# Designing a minibinder against an MbtH family protein

How can a small protein grip a surface that mixes bulky tryptophans, a flexible methionine, charged side chains and the edge of a strand? Nonpolar groups need cover, while polar groups need partners to replace the water they lose. The target posing this problem is a bacterial MbtH family protein.

Target sequence: MENTDTGEGVEDAYFVVVNDEEQHSIWAAGRPVPDGWRTVGEARDKAACLAYIEEHWTDMRPKSVRDALAASGGHHA

Starting binder: SALLNLLKSLGGVKYVEFREKYIPGEKYRLFVYFDEDEELSEEDALSIVFKSAPSKEEAEENIKFTIEFLKKQAKKIIVYDPDGNEYIVVFEN

Folding the sequences together gives this model.
Amino acid sequence: MENTDTGEGVEDAYFVVVNDEEQHSIWAAGRPVPDGWRTVGEARDKAACLAYIEEHWTDMRPKSVRDALAASGGHHA
Amino acid sequence: SALLNLLKSLGGVKYVEFREKYIPGEKYRLFVYFDEDEELSEEDALSIVFKSAPSKEEAEENIKFTIEFLKKQAKKIIVYDPDGNEYIVVFEN
Repeated sequence: MENTDTGEGVEDAYFVVVNDEEQHSIWAAGRPVPDGWRTVGEARDKAACLAYIEEHWTDMRPKSVRDALAASGGHHA
Repeated sequence: SALLNLLKSLGGVKYVEFREKYIPGEKYRLFVYFDEDEELSEEDALSIVFKSAPSKEEAEENIKFTIEFLKKQAKKIIVYDPDGNEYIVVFEN
């Protein structure tokens, strides 16, 4: 009658987390997010998290590196 | 390997253990553990999967930066390279 009260959502409940360098990771819901990382969107299953990361994290270089390169070579030479 | 030497050169690293695991995979993967509890599994880790970079050197620089960012809090980071090698990086604190 009552479904199980634990565990079932945790296996399929992950967050995408992102840091200030725009690096992306997966973090299981229900645990404090590590310092320096922030959640993006709602909890979703692992495959959905991976799909989000595939679509949105397209340049693996840290943001600070990308910004420095753009500033030094931003004249489209 | 260049990655092994890179990892050994990081500040705060107690040791790096290298294993040829031949684990199926085509990407660099990092599993970051913030606790020493033996009951922790990959499900408990911060899991980072890097898509292919334009070069091996760029991929390794991205990994270096990521580990430098994480080493302040991490107890252990396990790196898998695309060849299936495993690098267990243990931090001094």

All structures and outcomes here are computed by prediction, and none is measured in an assay. Each variant is built on, and compared with, the best design so far, called the reference. Edits always name binder residues.

## p.Leu46Ala

Leu46, on the binder's third strand, packs against target Ser25, Trp27 and Trp37. Does p.Leu46Ala leave the target bound more firmly than the reference does?

No, far less firmly, the prediction says. No reliable bound arrangement emerges, probably because alanine is too short to cover the tryptophans.

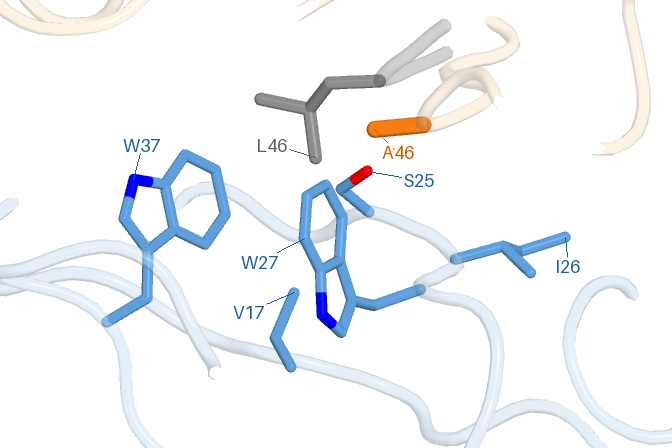
The p.Leu46Ala site beside target Ser25, Trp27 and Trp37, with the old side chain gray, the new one orange and target residues blue. Throughout, dashed lines are the polar contacts of just the one model drawn; some don't hold up in repeat predictions, and the text doesn't count them.

## p.Phe65His

Phe65, on the binder's second helix, rests on target Glu21 and Pro62. Is p.Phe65His at least as good as the reference?

No, it is predicted to fall short. Histidine keeps target Pro62 and reaches Val65, but leaves Glu21, and binder Ser47 loses its backbone hydrogen bond with target Ile26. A polar ring may suit this largely nonpolar patch less well.

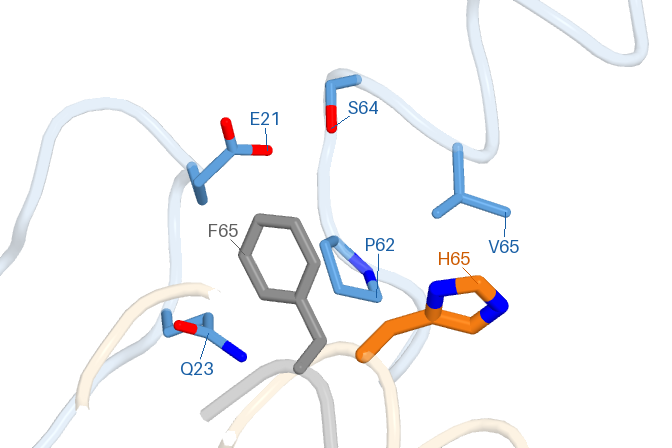
The p.Phe65His site near target Glu21, Pro62 and Val65.

## p.Ser52Asn

Binder Ser52 sits in a loop and makes no lasting target contact. What happens to binding with p.Ser52Asn?

Predicted binding improves, and this variant becomes the reference. Asparagine also lacks a lasting contact, so the interface does not explain the gain.

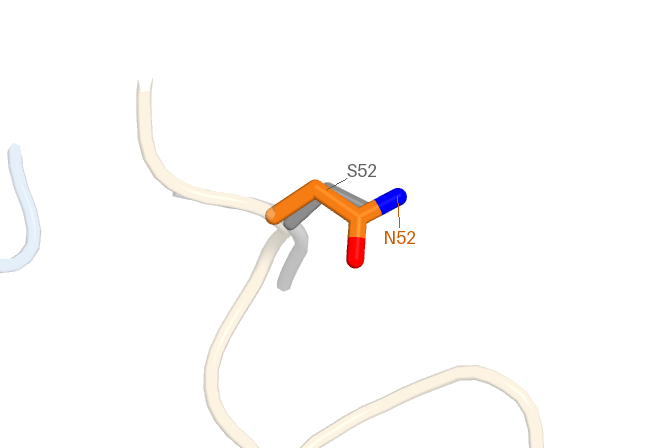
The p.Ser52Asn site, with no target residue near enough to draw.

## p.Thr66Ile and p.Phe69Leu

On the second helix, Thr66 hydrogen-bonds to target Gln23, and Phe69 lies against target Asn19 and Glu21. Do p.Thr66Ile and p.Phe69Leu together give a stronger binder, a weaker one or no change?

A weaker one, as modelled. Ile66 only packs against Gln23, Leu69 meets target Asn19 and Trp37, and binder Lys51 loses its hydrogen bonds to the target backbone. Removing threonine's hydroxyl may contribute, but neither edit is tested alone.

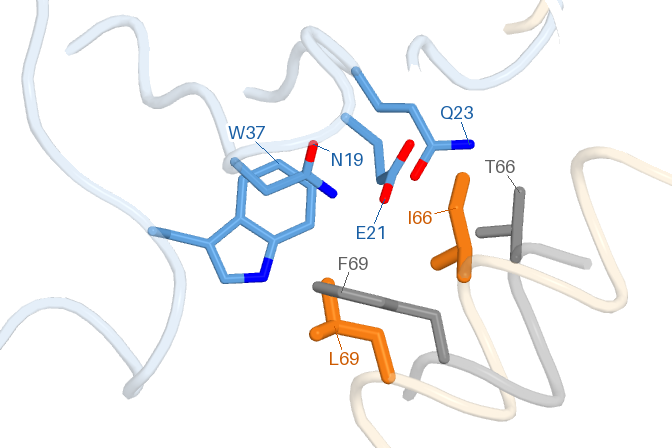
The p.Thr66Ile and p.Phe69Leu sites near target Asn19, Glu21, Gln23 and Trp37.

## p.Phe50Gln

Phe50, in the loop after the third strand, packs against target Trp57 and Met60. Is p.Phe50Gln expected to increase affinity?

No, a large decrease is expected, and the complex cannot be modelled with confidence. A polar amide is probably a poor substitute for a ring against these greasy side chains.

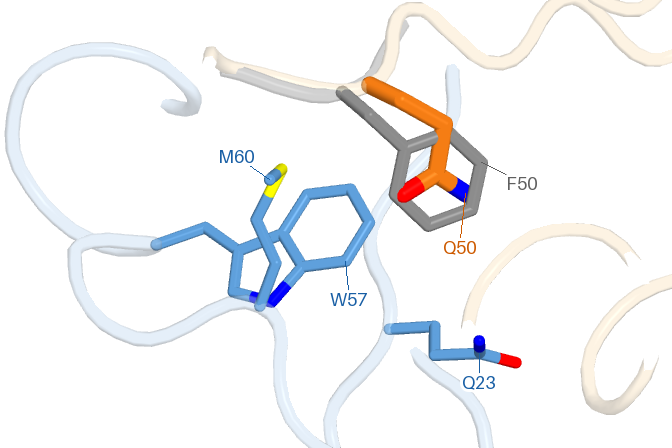
The p.Phe50Gln site beside target Trp57 and Met60.

## p.Asn62Tyr

Asn62, on the second helix, lies against target Met60. Does p.Asn62Tyr hold the target more firmly?

No, the predicted hold is looser. Tyrosine adds contact with target Arg61, but binder Lys51 loses target Trp57 and Met60. The larger ring may crowd the neighboring loop.

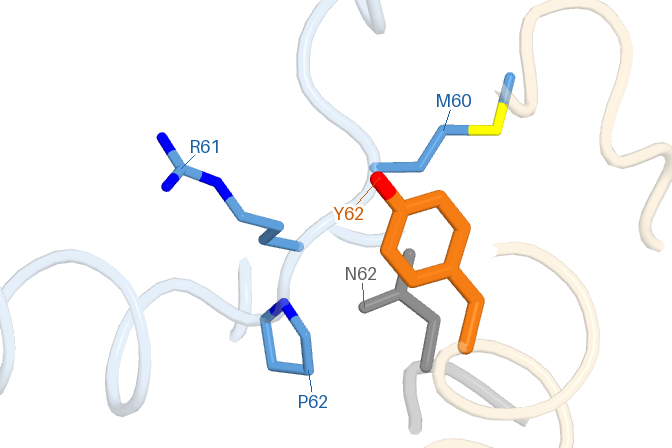
The p.Asn62Tyr site beside target Met60 and Arg61.

## p.Ile48Val and p.Phe69Asp

Strand residue Ile48 packs against target Trp37 and Trp57, while Phe69 meets target Asn19 and Glu21. Does combining p.Ile48Val with p.Phe69Asp at least match the reference?

No, computed binding is weaker. Valine keeps Trp57 but trades Trp37 for target Ser25, and aspartate only grazes Asn19 and Trp37. Both edits remove nonpolar surface, and either could be responsible.

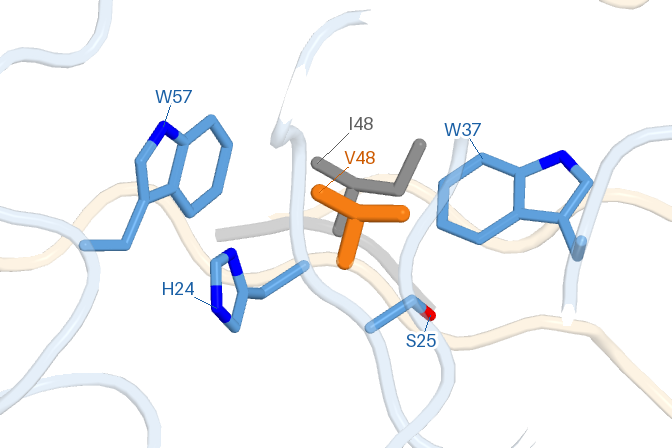
The p.Ile48Val site among target Ser25, Trp37 and Trp57.

## p.Lys27Gln and p.Asp44Ser

In the binder's loops, Lys27 brushes target Glu54, and Asp44 has a backbone hydrogen bond with target Arg31. How does binding respond to p.Lys27Gln with p.Asp44Ser?

It probably deteriorates, according to the prediction. Ser44 keeps the hydrogen bond, but Gln27 has no steady partner and binder Lys51 stops packing on Glu54. Each edit removes a charge near an opposite one, which may matter, even though binder Glu38 gains a salt bridge to Arg31.

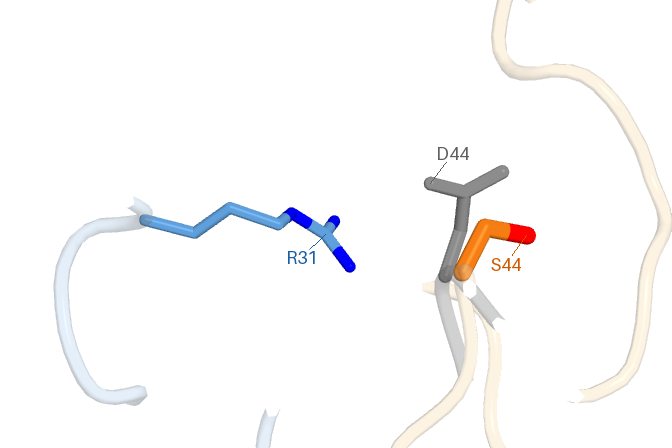
The p.Asp44Ser site beside target Arg31.

## p.Gln73Lys

Gln73, on the second helix, packs against target Asp35 and hydrogen-bonds to its backbone. Is p.Gln73Lys stronger, weaker or unchanged?

Much weaker, by prediction. Lysine keeps the packing and exchanges the hydrogen bond for a salt bridge with Asp35. These contacts do not explain so large a drop.

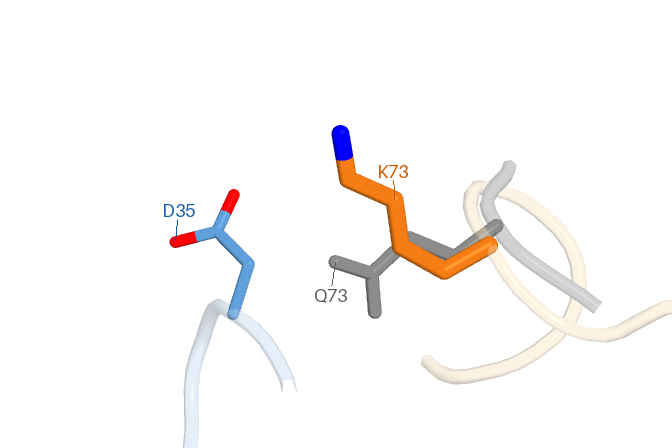
The p.Gln73Lys site beside target Asp35.

## p.Phe65Tyr

In the reference, Phe65 contacts target Glu21, Pro62 and Val65. Should p.Phe65Tyr be expected to raise affinity?

No, a decrease is expected. Like histidine, tyrosine contacts Pro62 and Val65 but loses Glu21. Both results suggest that this patch prefers a ring without polar groups.

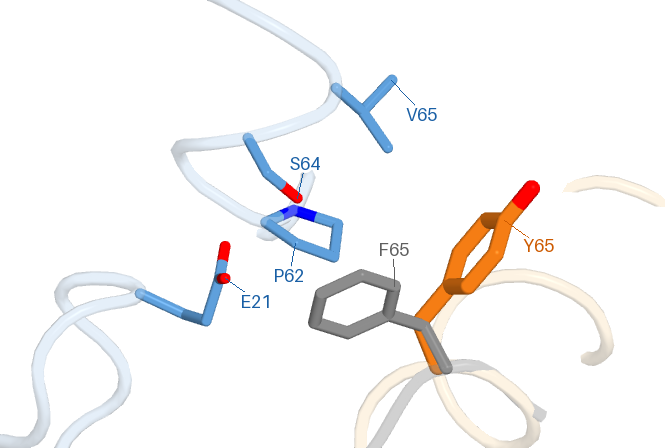
The p.Phe65Tyr site near target Glu21, Pro62 and Val65.

## p.Leu46Tyr and p.Leu70Trp

Leu46 covers target Ser25, Trp27 and Trp37, and helix residue Leu70 also meets Trp37. Do p.Leu46Tyr and p.Leu70Trp tighten the grip?

No, the predicted grip is far weaker, with no dependable placement of the binder. The larger rings may overfill the space around Trp37, although their effects cannot be separated.

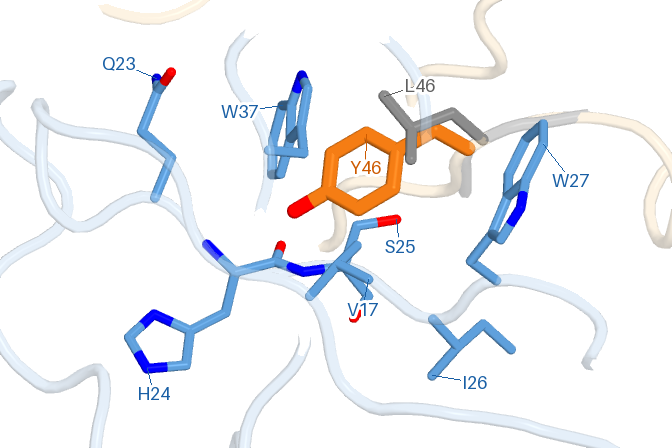
The p.Leu46Tyr site, laid onto the earlier design's pose, near target Ser25, Trp27 and Trp37.

## p.Glu43Asp and p.Lys51Pro

Loop residue Glu43 skims target Tyr14, Ala28 and Arg31. Lys51 hydrogen-bonds to the backbone of target Glu54 and Trp57, packs against Glu54 and Met60, and forms a salt bridge with Glu54. Does a variant with p.Glu43Asp and p.Lys51Pro reach the reference's standard?

Yes, it is predicted to surpass it, and becomes the new reference. Asp43 packs against and hydrogen-bonds to Tyr14, makes a backbone hydrogen bond with Arg31, and pairs with target Lys46. Pro51 lies along target Trp57, Thr58, Asp59 and Met60, while binder Ala59 and Ile63 also reach Met60. The shorter acid may be better placed, and proline may stiffen the loop, but neither can be credited alone.

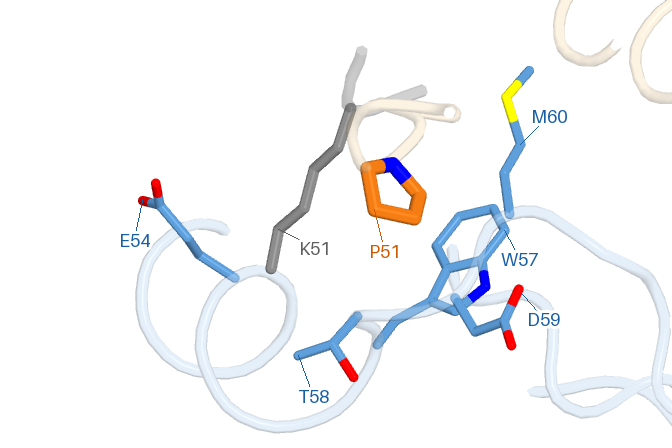
The p.Lys51Pro site beside target Glu54, Trp57, Thr58, Asp59 and Met60.

## p.Leu46Phe and p.Phe65His

Leu46 now contacts target Trp27, Pro34 and Trp37, and Phe65 contacts target Glu21 and Pro62. What do p.Leu46Phe and p.Phe65His do to binding?

Modelled binding deteriorates sharply. Phe46 adds target Val17 and Ser25, but His65 scarcely reaches Pro62, and binder Asp43 loses its hydrogen bonds to target Tyr14 and Arg31. Extra bulk may displace that loop, though p.Phe65His is already unfavorable alone in an earlier design.

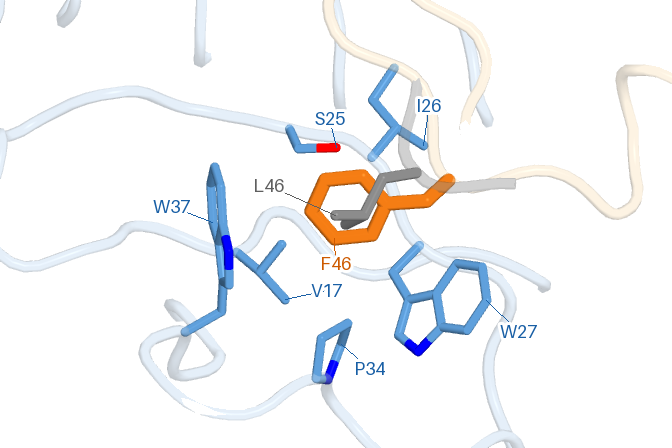
The p.Leu46Phe site among target Val17, Ser25, Trp27, Pro34 and Trp37.

## p.Tyr28Phe and p.Phe50Tyr

Loop residue Tyr28 has no regular target partner, whereas Phe50 rests on target Trp57 and Met60. Where does p.Tyr28Phe with p.Phe50Tyr belong: stronger, weaker or level?

Among the weaker predicted binders. Phe28 still has no partner and Tyr50 keeps the old contacts, but binder Ile48 loses target Trp37. The added hydroxyl may disturb nearby packing, although an effect of p.Tyr28Phe cannot be excluded.

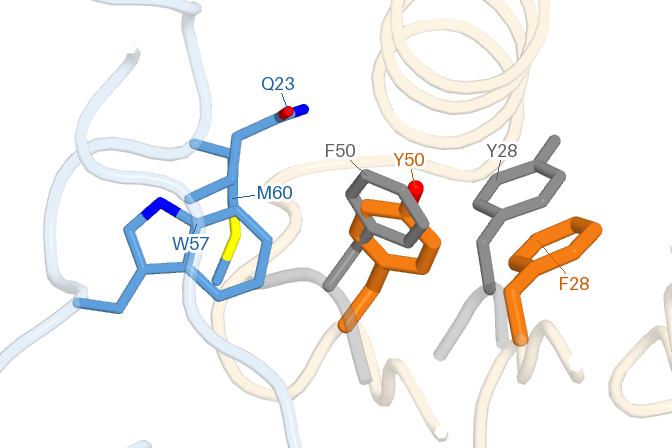
The variant with p.Tyr28Phe and p.Phe50Tyr, near target Gln23, Trp57 and Met60.

## p.Glu58Arg

Glu58, on the second helix, packs against target Arg61 and sits close to the like charge of target Asp59. Is higher affinity expected from p.Glu58Arg?

No, much lower affinity is expected. Arginine finds no stable contact, and binder Pro51 loses target Thr58 and Asp59. Repulsion from Arg61 may outweigh any attraction to Asp59.

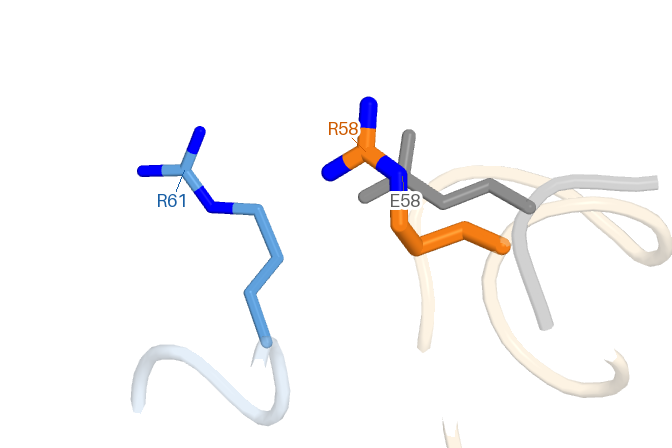
The p.Glu58Arg site near target Arg61.

## p.Gln73Asp

Gln73 now only brushes target Asp35. Is the target held more firmly with p.Gln73Asp?

No, about as firmly in the prediction, so the reference stays. Aspartate makes no persistent contact. The glutamine's light touch seems dispensable here, although the lysine result warns that not every replacement is tolerated.

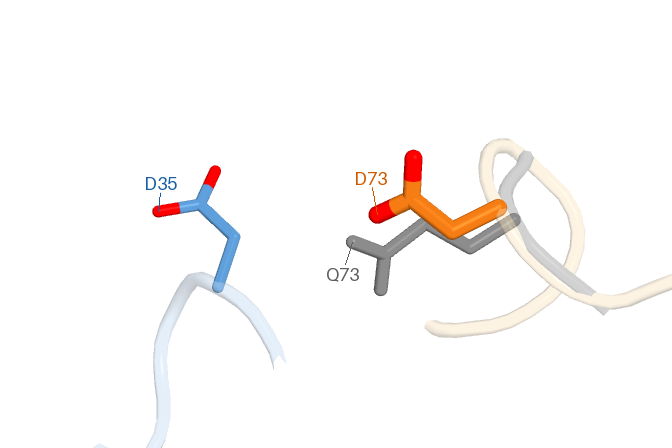
The p.Gln73Asp site near target Asp35.

## p.Ser47Glu and p.Phe69Ile

Strand residue Ser47 makes backbone hydrogen bonds with target Ser25 and Ile26, and Phe69 now packs against target Gln23. Is the variant with p.Ser47Glu and p.Phe69Ile at least the reference's equal?

Yes, its predicted binding is stronger, and both edits are kept. Glu47 loses the Ser25 bond, retains the backbone pairing with Ile26 and gains a salt bridge to target Lys46. Ile69 just grazes target Glu21. The charge pair is a plausible source of the gain, but is not tested separately.

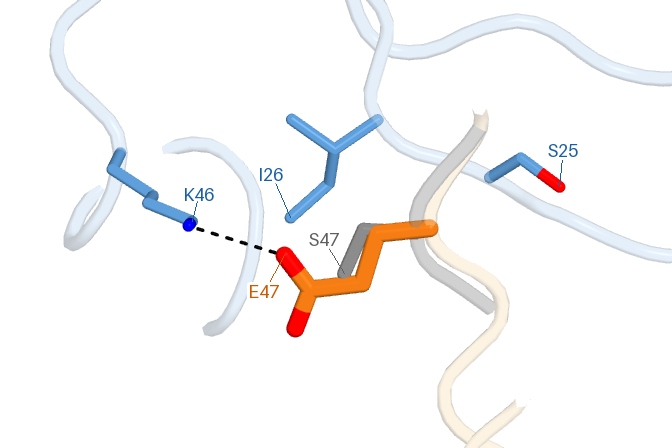
The p.Ser47Glu site beside target Ser25, Ile26 and Lys46.

## What this target wants from a binder

The best design carries p.Glu43Asp, p.Ser47Glu, p.Lys51Pro, p.Ser52Asn and p.Phe69Ile. Its interface is modelled confidently, and it is predicted to bind far better than the starting design.

Final binder: SALLNLLKSLGGVKYVEFREKYIPGEKYRLFVYFDEDEELSEDDALEIVFPNAPSKEEAEENIKFTIEILKKQAKKIIVYDPDGNEYIVVFEN

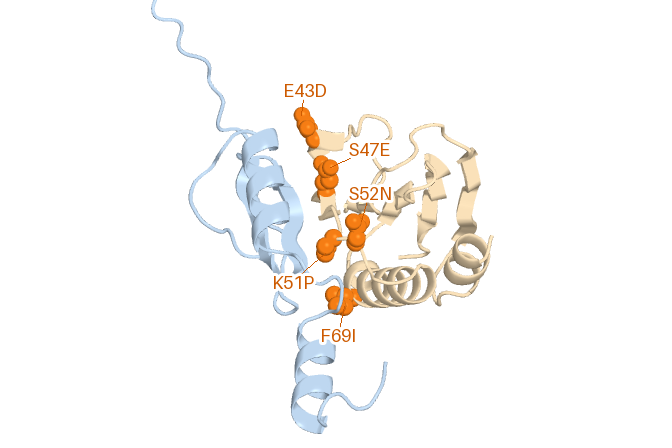
The final complex, with the target pale blue, the binder pale orange and side chains that differ from the start as orange spheres.

The predictions favor a closely fitted nonpolar core. Binder Leu46 and Ile48 cover target Trp27, Trp37 and Trp57, Phe50 meets target Trp57 and Met60, and Phe65 rests on target Pro62. The backbone at binder position 47 pairs with target Ile26.

Around that core, they favor binder Asp43 by target Tyr14 and Arg31, Glu47 by target Lys46, and Pro51 along target Trp57 to Met60, though each arrives with another edit. The best design also keeps Asp44 by target Arg31 and Thr66 hydrogen-bonded to target Gln23. Binder position 69 need not be aromatic, and Asn52 helps for reasons the contacts leave open.

The predictions argue against shrinking Leu46, polar replacements for Phe50 or Phe65, tyrosine at binder position 62, and positive charge at binder positions 58 or 73. Aromatic rings at binder position 46 also look unfavorable, though they appear only in paired edits. An added contact or salt bridge is not enough to make a design better.